# Fitting a minibinder to an acyl carrier protein

The surface this binder covers is built mostly from beta strands, with exposed isoleucines set among glutamates and arginines. It belongs to an acyl carrier protein from Eubacteriales, and the binder is a miniprotein of 74 residues. Every structure and binding outcome here is computed, not measured.

Target sequence: MKEYEIIREIINLCPGNHTRDTFIEEAELPDDADLEAYVREKFKNEAELKIERIDREDGSVVFDVMTAAIHQRYTFSEF

Starting binder: QDIIIRPNNNGIIARFRRKDRDRVLVIFRSDDGTYSVITYRPKKGEVTYQQDFDDYDDALEKFFEIVEEIEAEQ

The two are predicted to dock like this:
Amino acid sequence: MKEYEIIREIINLCPGNHTRDTFIEEAELPDDADLEAYVREKFKNEAELKIERIDREDGSVVFDVMTAAIHQRYTFSEF
Amino acid sequence: QDIIIRPNNNGIIARFRRKDRDRVLVIFRSDDGTYSVITYRPKKGEVTYQQDFDDYDDALEKFFEIVEEIEAEQ
């Protein structure tokens, strides 16, 4: 099992606005967990869904999630 | 009680938790260069405090100020 801190940011595209709504949770997941599947389950009822994965050099994993109405970013950091 | 400090890259770069509390303190650096000092309750998934900084040293100063407040709690 691995322990993750998961930060979800709601991306605001308005010019001059840097503020993002930020949500944090902890999750304990199997060592071989499919992190993309974990994120995709949260959006299972969305008709249009694009997910882009970015692996960072520090070992964190980022998912950019685009739906028809909103852009959200999930960052998984293992602690 | 553990304090973890990582290199100043995007993501969680500082973390503190007092084991007997449902409260975690972090600094999160977003990709737009903003540092968020956040406390949250992991069992409830509730952010209880957030202040954003443009300067890493200011964020770190606030982080340690809150560490002292949490350590002083009975």
């Amino acid at each position: 099992m691995k322990e993750y801190e998961i930060i979800r940011e709601i991306i605001n595209l308005c010019p001059g606005n840097h503020t993002r709504d930020t949500f944090i949770e902890e999750a304990e997941l199997p060592d071989d967990a499919d992190l993309e599947a974990y994120v995709r389950e949260k959006f299972k009822n969305e008709a249009e869904l694009k997910i882009e994965r970015i692996d960072r050099e520090d070992g964190s994993v980022v998912f950019d999630v685009m739906t028809a109405a909103i852009h959200q970013r999930y960052t998984f950091s293992e602690f | 009680q553990d304090i973890i400090i990582r290199p100043n890259n995007n993501g969680i770069i500082a973390r503190f938790r007092r084991k007997d509390r449902d409260r975690v303190l972090v600094i999160f650096r977003s990709d737009d260069g903003t540092y968020s000092v956040i406390t949250y309750r992991p069992k409830k998934g509730e952010v209880t405090y957030q202040q954003d900084f443009d300067d890493y040293d200011d964020a770190l100063e606030k982080f340690f100020e809150i560490v002292e407040e949490i350590e002083a709690e009975q």

Each variant is made from the best design so far, called the baseline, and compared with it. All swaps are in the binder.

## 1. Position 31

Does swapping aspartate 31 to leucine leave the binder's affinity unchanged?

Result: No, predicted affinity increases, and this variant becomes the baseline. Asp31, in a loop, forms salt bridges with target Arg20 and Arg73, whereas leucine rests against target Arg56 and Arg73. Arginine has a hydrocarbon stem beneath its charged tip, which may explain why a nonpolar partner suits it. Elsewhere, binder Asn9 and Asn10 gain contact with target Asp58.

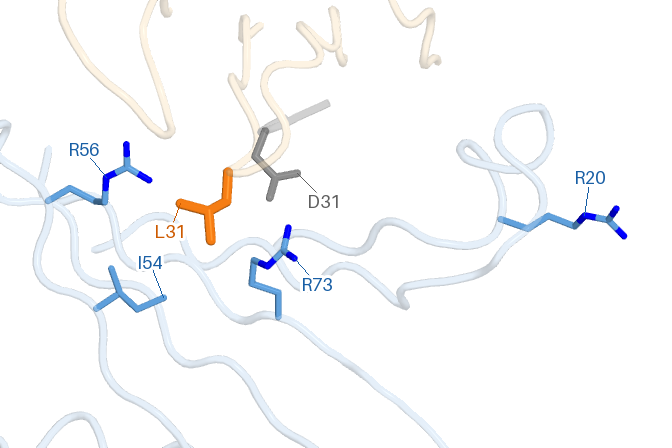
Aspartate 31 to leucine, with the old side chain gray, the new one orange, and target Arg20, Ile54, Arg56 and Arg73 blue. Here and below, any dashes link polar atoms that lie close in one sampled model; the text counts only contacts that most of the models share.

## 2. Positions 9, 10 and 38

With asparagine 9 to glutamine, asparagine 10 to glutamine and isoleucine 38 to histidine, does the variant bind less or more avidly than the baseline?

Result: Far less avidly, by prediction. In the baseline, the loop asparagines touch target Arg56 and Asp58, and Ile38, on strand 4, meets target Ile24. The variant cannot be placed reliably on the target. Losing a hydrophobic pairing could hurt, but the three swaps cannot be separated.

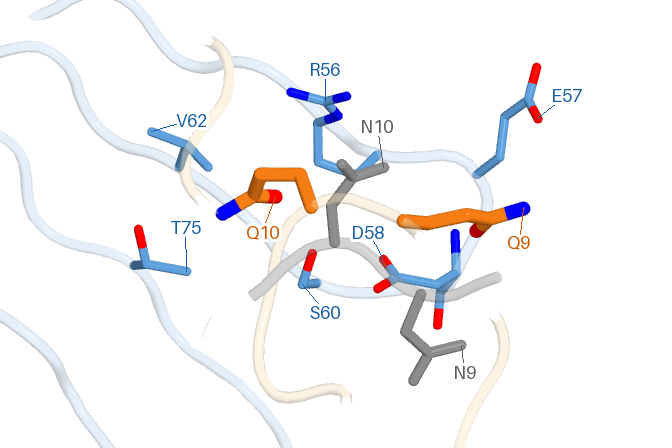
Asparagines 9 and 10 to glutamine, laid onto the baseline's pose near target Arg56, Glu57 and Asp58.

## 3. Position 12

Claim: the isoleucine 12 to valine variant and the baseline bind about equally. True or false?

Result: True, predicted binding is about equal, so Ile12 stays. This loop residue lies against target Ile7 and Ser77. Valine trades Ile7 for target Glu5 and adds a backbone hydrogen bond to Ser77, apparently an even exchange.

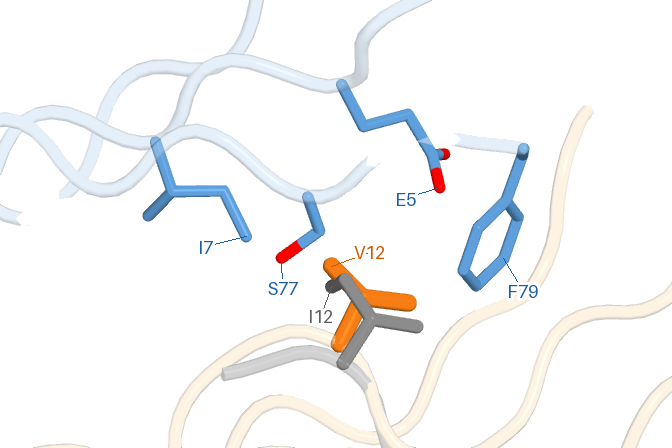
Isoleucine 12 to valine beside target Glu5, Ile7 and Ser77.

## 4. Position 15

Does arginine 15 to proline tighten or loosen the modelled complex?

Result: Neither, and the baseline stands. From strand 2, Arg15 makes salt bridges with target Glu5 and Glu26 and touches target Phe79. Proline holds no lasting contact, although binder Arg17 now reaches Phe79. Those salt bridges seem dispensable.

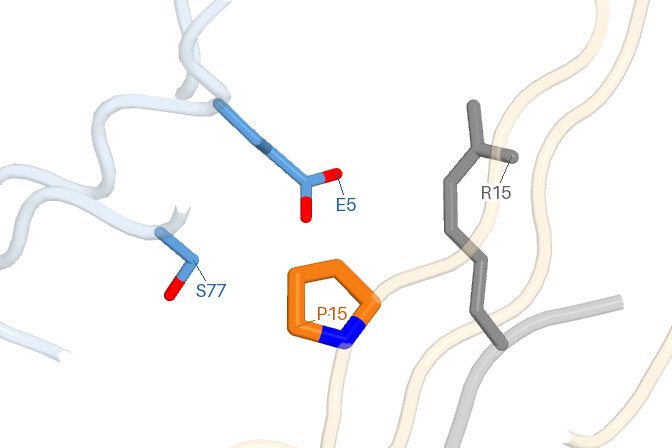
Arginine 15 to proline near target Glu5 and Ser77, with the old binder laid onto the new pose.

## 5. Position 31

After the swap of leucine 31 to glutamate, does binding go down?

Result: Yes, predicted binding falls sharply. Leucine leans on target Arg56 and Arg73, while the glutamate variant has no dependable docking position. The site seems to reward nonpolar packing over charge pairing, though the contacts do not explain why the original aspartate supports a pose and glutamate does not.

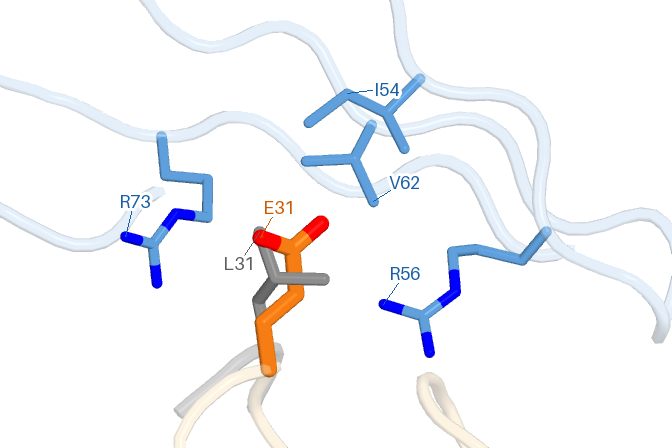
Leucine 31 to glutamate, laid onto the baseline's pose beside target Arg56, Val62 and Arg73.

## 6. Position 10

Would you expect asparagine 10 to glutamate to destabilise the complex?

Result: No, predicted stability stays about the same, and the swap is not kept. Like asparagine, glutamate touches target Arg56 and makes a backbone hydrogen bond to target Asp58. It adds a salt bridge and a backbone bond to Arg56, and binder Gly11 now bonds to Asp58 too. Repulsion from target Glu57 and Asp58 may cancel these gains.

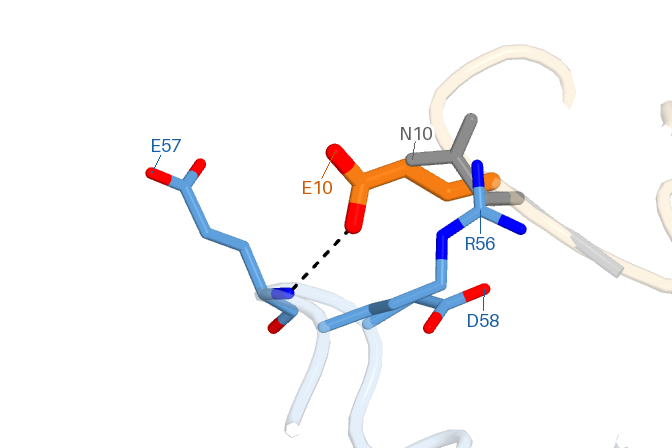
Asparagine 10 to glutamate beside target Arg56, Glu57 and Asp58.

## 7. Position 10

Does asparagine 10 to glycine leave affinity where it is?

Result: No, predicted affinity rises greatly, giving a new baseline. Asparagine's packing against target Arg56 gives way to a backbone hydrogen bond with that residue. Binder Gly11 takes over the bond to target Asp58, and binder Asn9 shifts to target Glu57.

The glutamate variant makes these backbone bonds too, so they cannot be the whole explanation. Glycine allows backbone angles that other residues find costly, and it may let the loop settle with less strain.

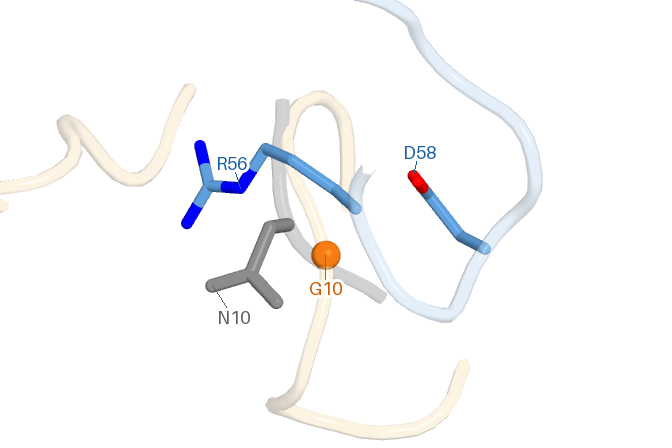
Asparagine 10 to glycine beside target Arg56 and Asp58.

## 8. Positions 28, 30 and 50

Is binding less or more avid with phenylalanine 28 to methionine, serine 30 to aspartate and glutamine 50 to serine?

Result: Far less avid in the model. On strand 3, Phe28 spans target Ile7, Glu9 and Thr75, but methionine reaches only Ile7. Asp30 replaces a hydrogen bond to target Arg20 with a salt bridge to target Arg73, close to the like charge of target Glu9. On strand 5, Ser50 loses glutamine's bond to target Thr22 and touches target His18. The binder's loop at 9 to 11 also loses its hydrogen bonds. No single swap can be blamed.

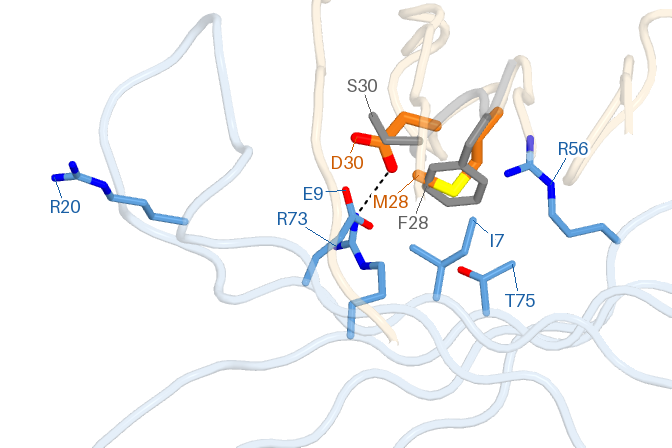
Phenylalanine 28 to methionine and serine 30 to aspartate near target Ile7, Glu9, Arg20, Arg73 and Thr75.

## 9. Position 26

Claim: valine 26 to isoleucine leaves binding about equal to the baseline's. True or false?

Result: True, as modelled, and the baseline is retained. Val26, on strand 3, only grazes target Glu5 and Ile24. Isoleucine also brushes target Ile7, and binder Val47 meets Ile24, but these additions appear too small to matter.

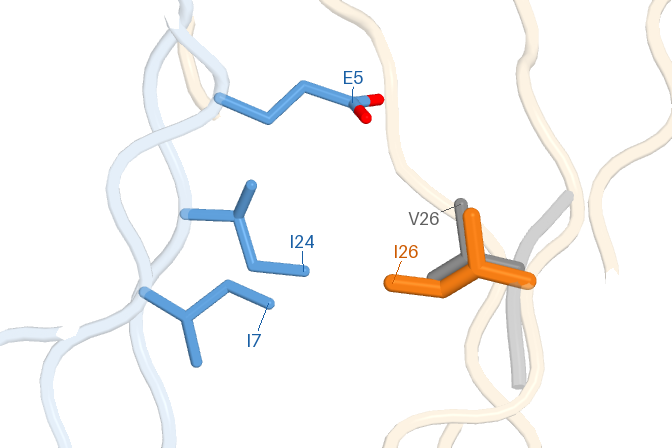
Valine 26 to isoleucine near target Glu5, Ile7 and Ile24.

## 10. Positions 11, 28 and 31

Do glycine 11 to tyrosine, phenylalanine 28 to valine and leucine 31 to glutamate tighten or loosen the modelled complex?

Result: They loosen it greatly, leaving no trustworthy pose. In the baseline, Gly11 bonds to target Asp58, Phe28 covers the patch around target Ile7, and Leu31 sits against target Arg56, Val62 and Arg73. Glu31 is very damaging alone in variant 5, so this says little about the other swaps.

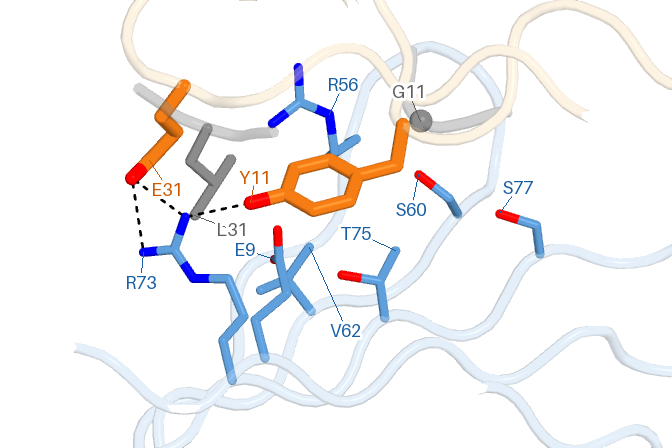
Glycine 11 to tyrosine and leucine 31 to glutamate near target Arg56, Val62, Arg73 and Thr75.

## 11. Positions 28, 29 and 31

Does binding go down after phenylalanine 28 to asparagine, arginine 29 to leucine and leucine 31 to serine?

Result: Yes, predicted binding drops steeply, and the binder's placement becomes uncertain. Phe28 and Leu31 both give way to smaller polar residues, plausibly removing their packing around target Ile7 and Val62. Arg29, on strand 3, makes a backbone hydrogen bond to target Arg56 in the baseline despite their like charges. Each swap's share of the loss is unknown.

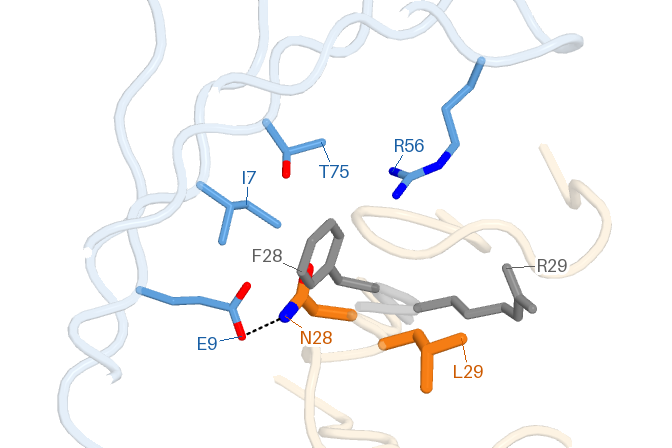
Phenylalanine 28 to asparagine and arginine 29 to leucine near target Ile7, Glu9, Arg56 and Thr75.

## 12. Position 11

Would you expect glycine 11 to glutamate to destabilise the complex?

Result: Yes, the complex is predicted to be far less stable. Glutamate keeps the backbone bond to target Asp58, adds a salt bridge with target Arg56, and touches target Ser60, Val62 and Thr75. However, binder Gly10 and Arg29 lose their backbone bonds to Arg56. Making room for a side chain seems to cost more than its contacts repay.

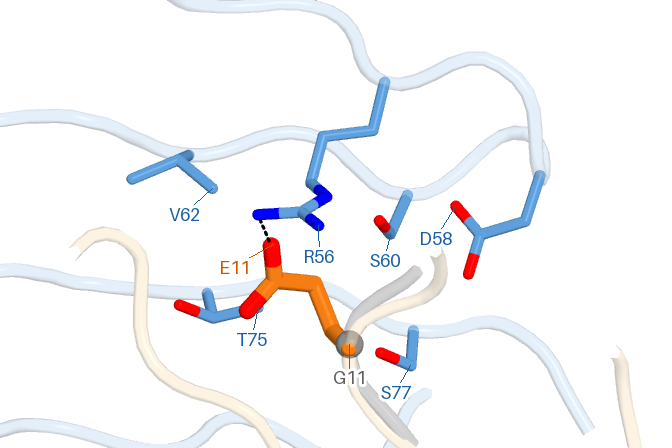
Glycine 11 to glutamate among target Arg56, Asp58, Ser60, Val62 and Thr75.

## 13. Position 17

Does arginine 17 to lysine leave affinity intact?

Result: Yes, predicted affinity holds, and the baseline stays. Arg17, on strand 2, only skims target Glu26, and lysine finds no steady partner. There seems to be little here to lose.

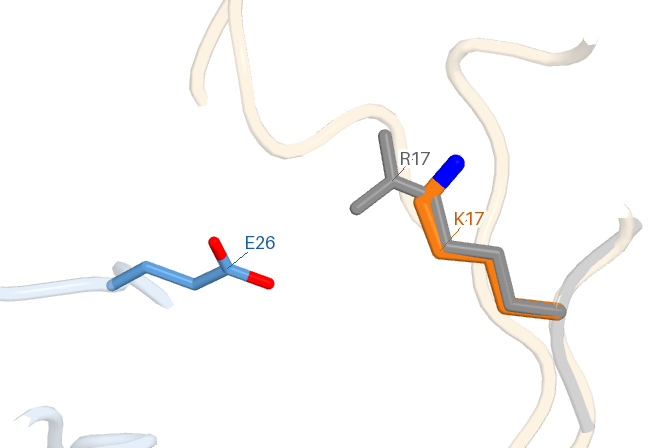
Arginine 17 to lysine near target Glu26.

## 14. Positions 12, 26 and 45

With isoleucine 12 to valine, valine 26 to isoleucine and glycine 45 to serine, does the variant bind less or more avidly?

Result: More avidly, by prediction, and all three swaps enter the baseline. Val12 sits more lightly than isoleucine on target Glu5, Ile7 and Ser77. Ile26 again brushes Ile7, and binder Val47 again meets target Ile24. On strand 5, where glycine hardly reaches Ile24, Ser45 rests against target Glu25.

The first two swaps are neutral singly, in variants 3 and 9. Serine is never tried alone, so the gain could come from it or from the combination.

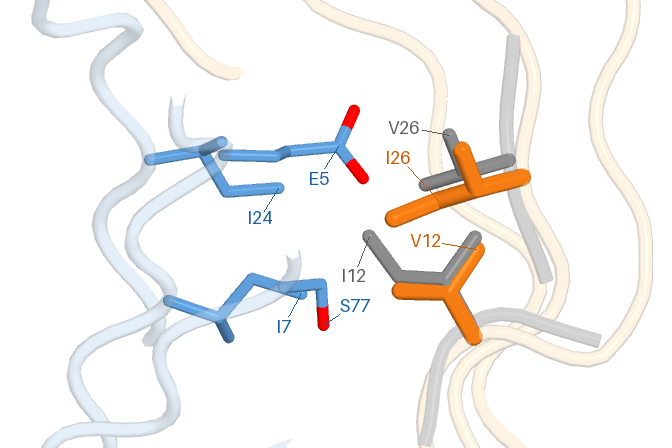
Isoleucine 12 to valine and valine 26 to isoleucine near target Glu5, Ile7, Ile24 and Ser77.

## 15. Position 9

Claim: the asparagine 9 to threonine variant binds about as well as the baseline. True or false?

Result: True in the model, so Asn9 remains. Threonine still lies against target Glu57 but lacks asparagine's hydrogen bond to it, which suggests that this bond contributes little.

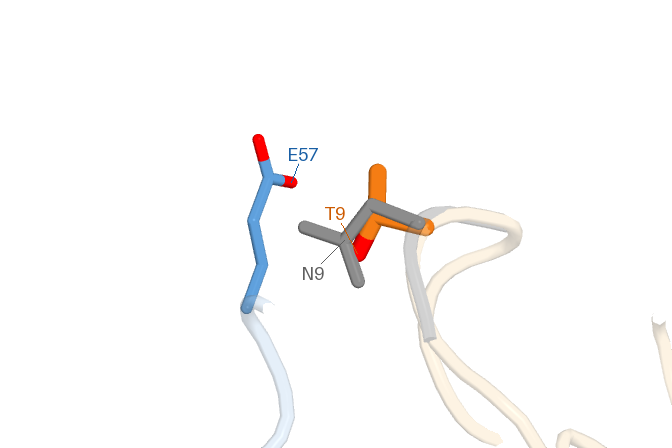
Asparagine 9 to threonine beside target Glu57.

## 16. Position 68

Does glutamate 68 to alanine tighten or loosen the computed complex?

Result: Neither, and the swap is not carried forward. Position 68 lies in the binder's helix, where neither side chain keeps contact with the target.

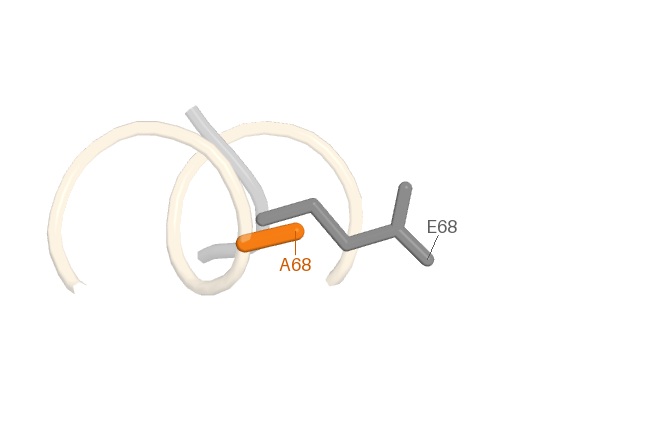
Glutamate 68 to alanine, with no target residue close enough to draw.

## 17. Position 49

After tyrosine 49 to phenylalanine, does binding go down?

Result: No, predicted binding stays level, and Tyr49 is retained. The swap removes a hydroxyl group from strand 5, but neither ring steadily engages the target.

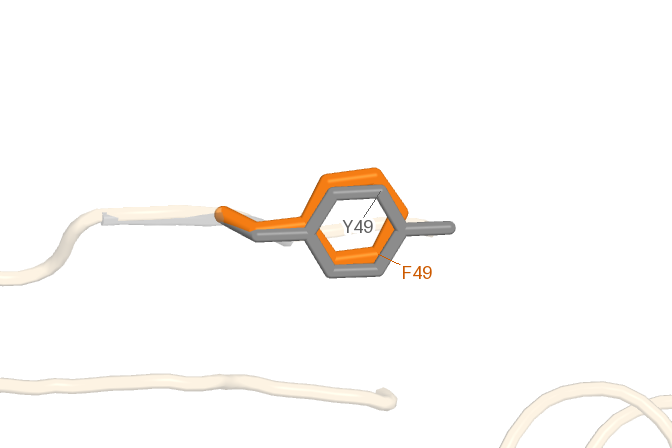
Tyrosine 49 to phenylalanine, with no target residue near enough to show.

## 18. Position 40

Would you expect tyrosine 40 to glycine to destabilise the complex?

Result: Yes, predicted stability falls. From strand 4, Tyr40 hydrogen bonds to target Glu5 and Glu26 and lies against target Glu5 and Ile24. Glycine scarcely reaches Ile24, and binder Arg15 and Ser45 also lose contacts. Tyrosine probably suits this mixed patch by offering a ring for packing and a hydroxyl for the carboxylates.

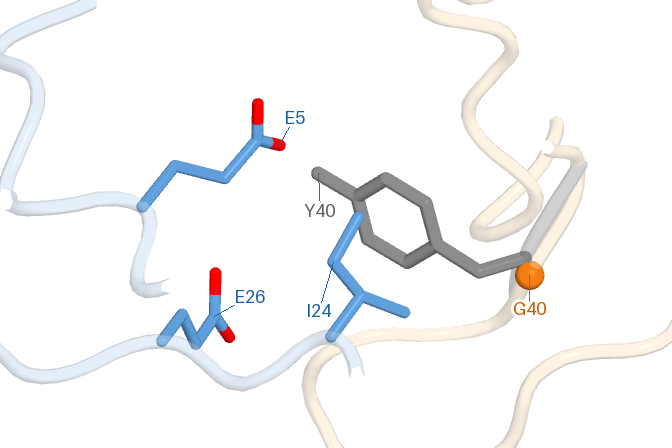
Tyrosine 40 to glycine beside target Glu5, Ile24 and Glu26.

## 19. Position 46

Does glutamate 46 to aspartate leave affinity intact?

Result: Yes, computed affinity is about the same, and the baseline stands. Either acid on strand 5 only grazes target Ile24. Binder Ser45 loses its contact with target Glu25 while Tyr40 gains one with target Glu26, another reason for caution in crediting serine's contact in variant 14.

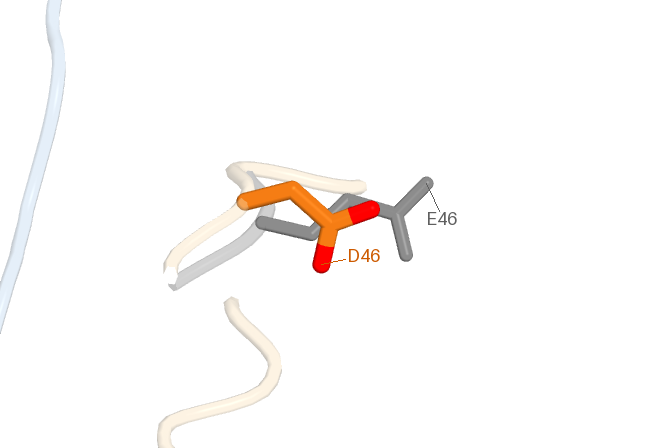
Glutamate 46 to aspartate, with no target residue within drawing range.

## What this target wants from a binder

The best design is variant 14, predicted to bind far better than the start, with a confidently modelled interface. It carries asparagine 10 to glycine, isoleucine 12 to valine, valine 26 to isoleucine, aspartate 31 to leucine and glycine 45 to serine.

Final binder: QDIIIRPNNGGVIARFRRKDRDRVLIIFRSLDGTYSVITYRPKKSEVTYQQDFDDYDDALEKFFEIVEEIEAEQ

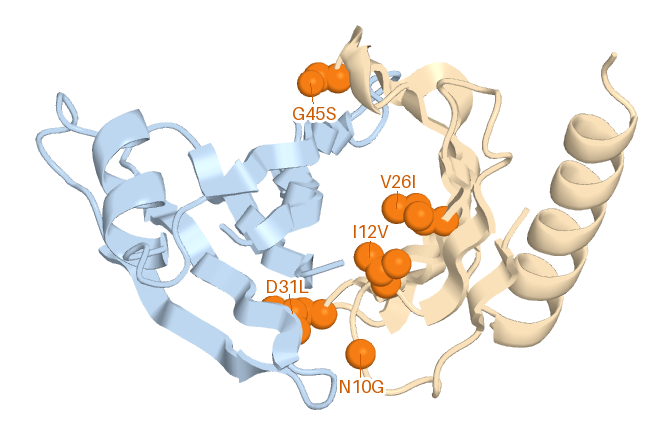
The final complex, with the target pale blue, the binder pale orange and side chains that differ from the start as orange spheres.

The predictions favor glycines at binder positions 10 and 11, where the backbone bonds to target Arg56 and Asp58. They favor nonpolar leucine at 31, against target Arg56, Val62 and Arg73, and tyrosine at 40, across target Glu5, Ile24 and Glu26. Hydrophobic Phe28 and Ile38, covering target Ile7 and Ile24 respectively, also look worth keeping, although they are only ever changed alongside other residues. Binder positions 9, 15, 17, 46, 49 and 68 tolerate the single swaps tried.

The predictions argue against stripping the side chain from position 40 and against glutamate at 11 or 31, however inviting the target's arginines look. On this highly charged surface, modelled binding seems to depend more on backbone fit and nonpolar packing than on extra salt bridges.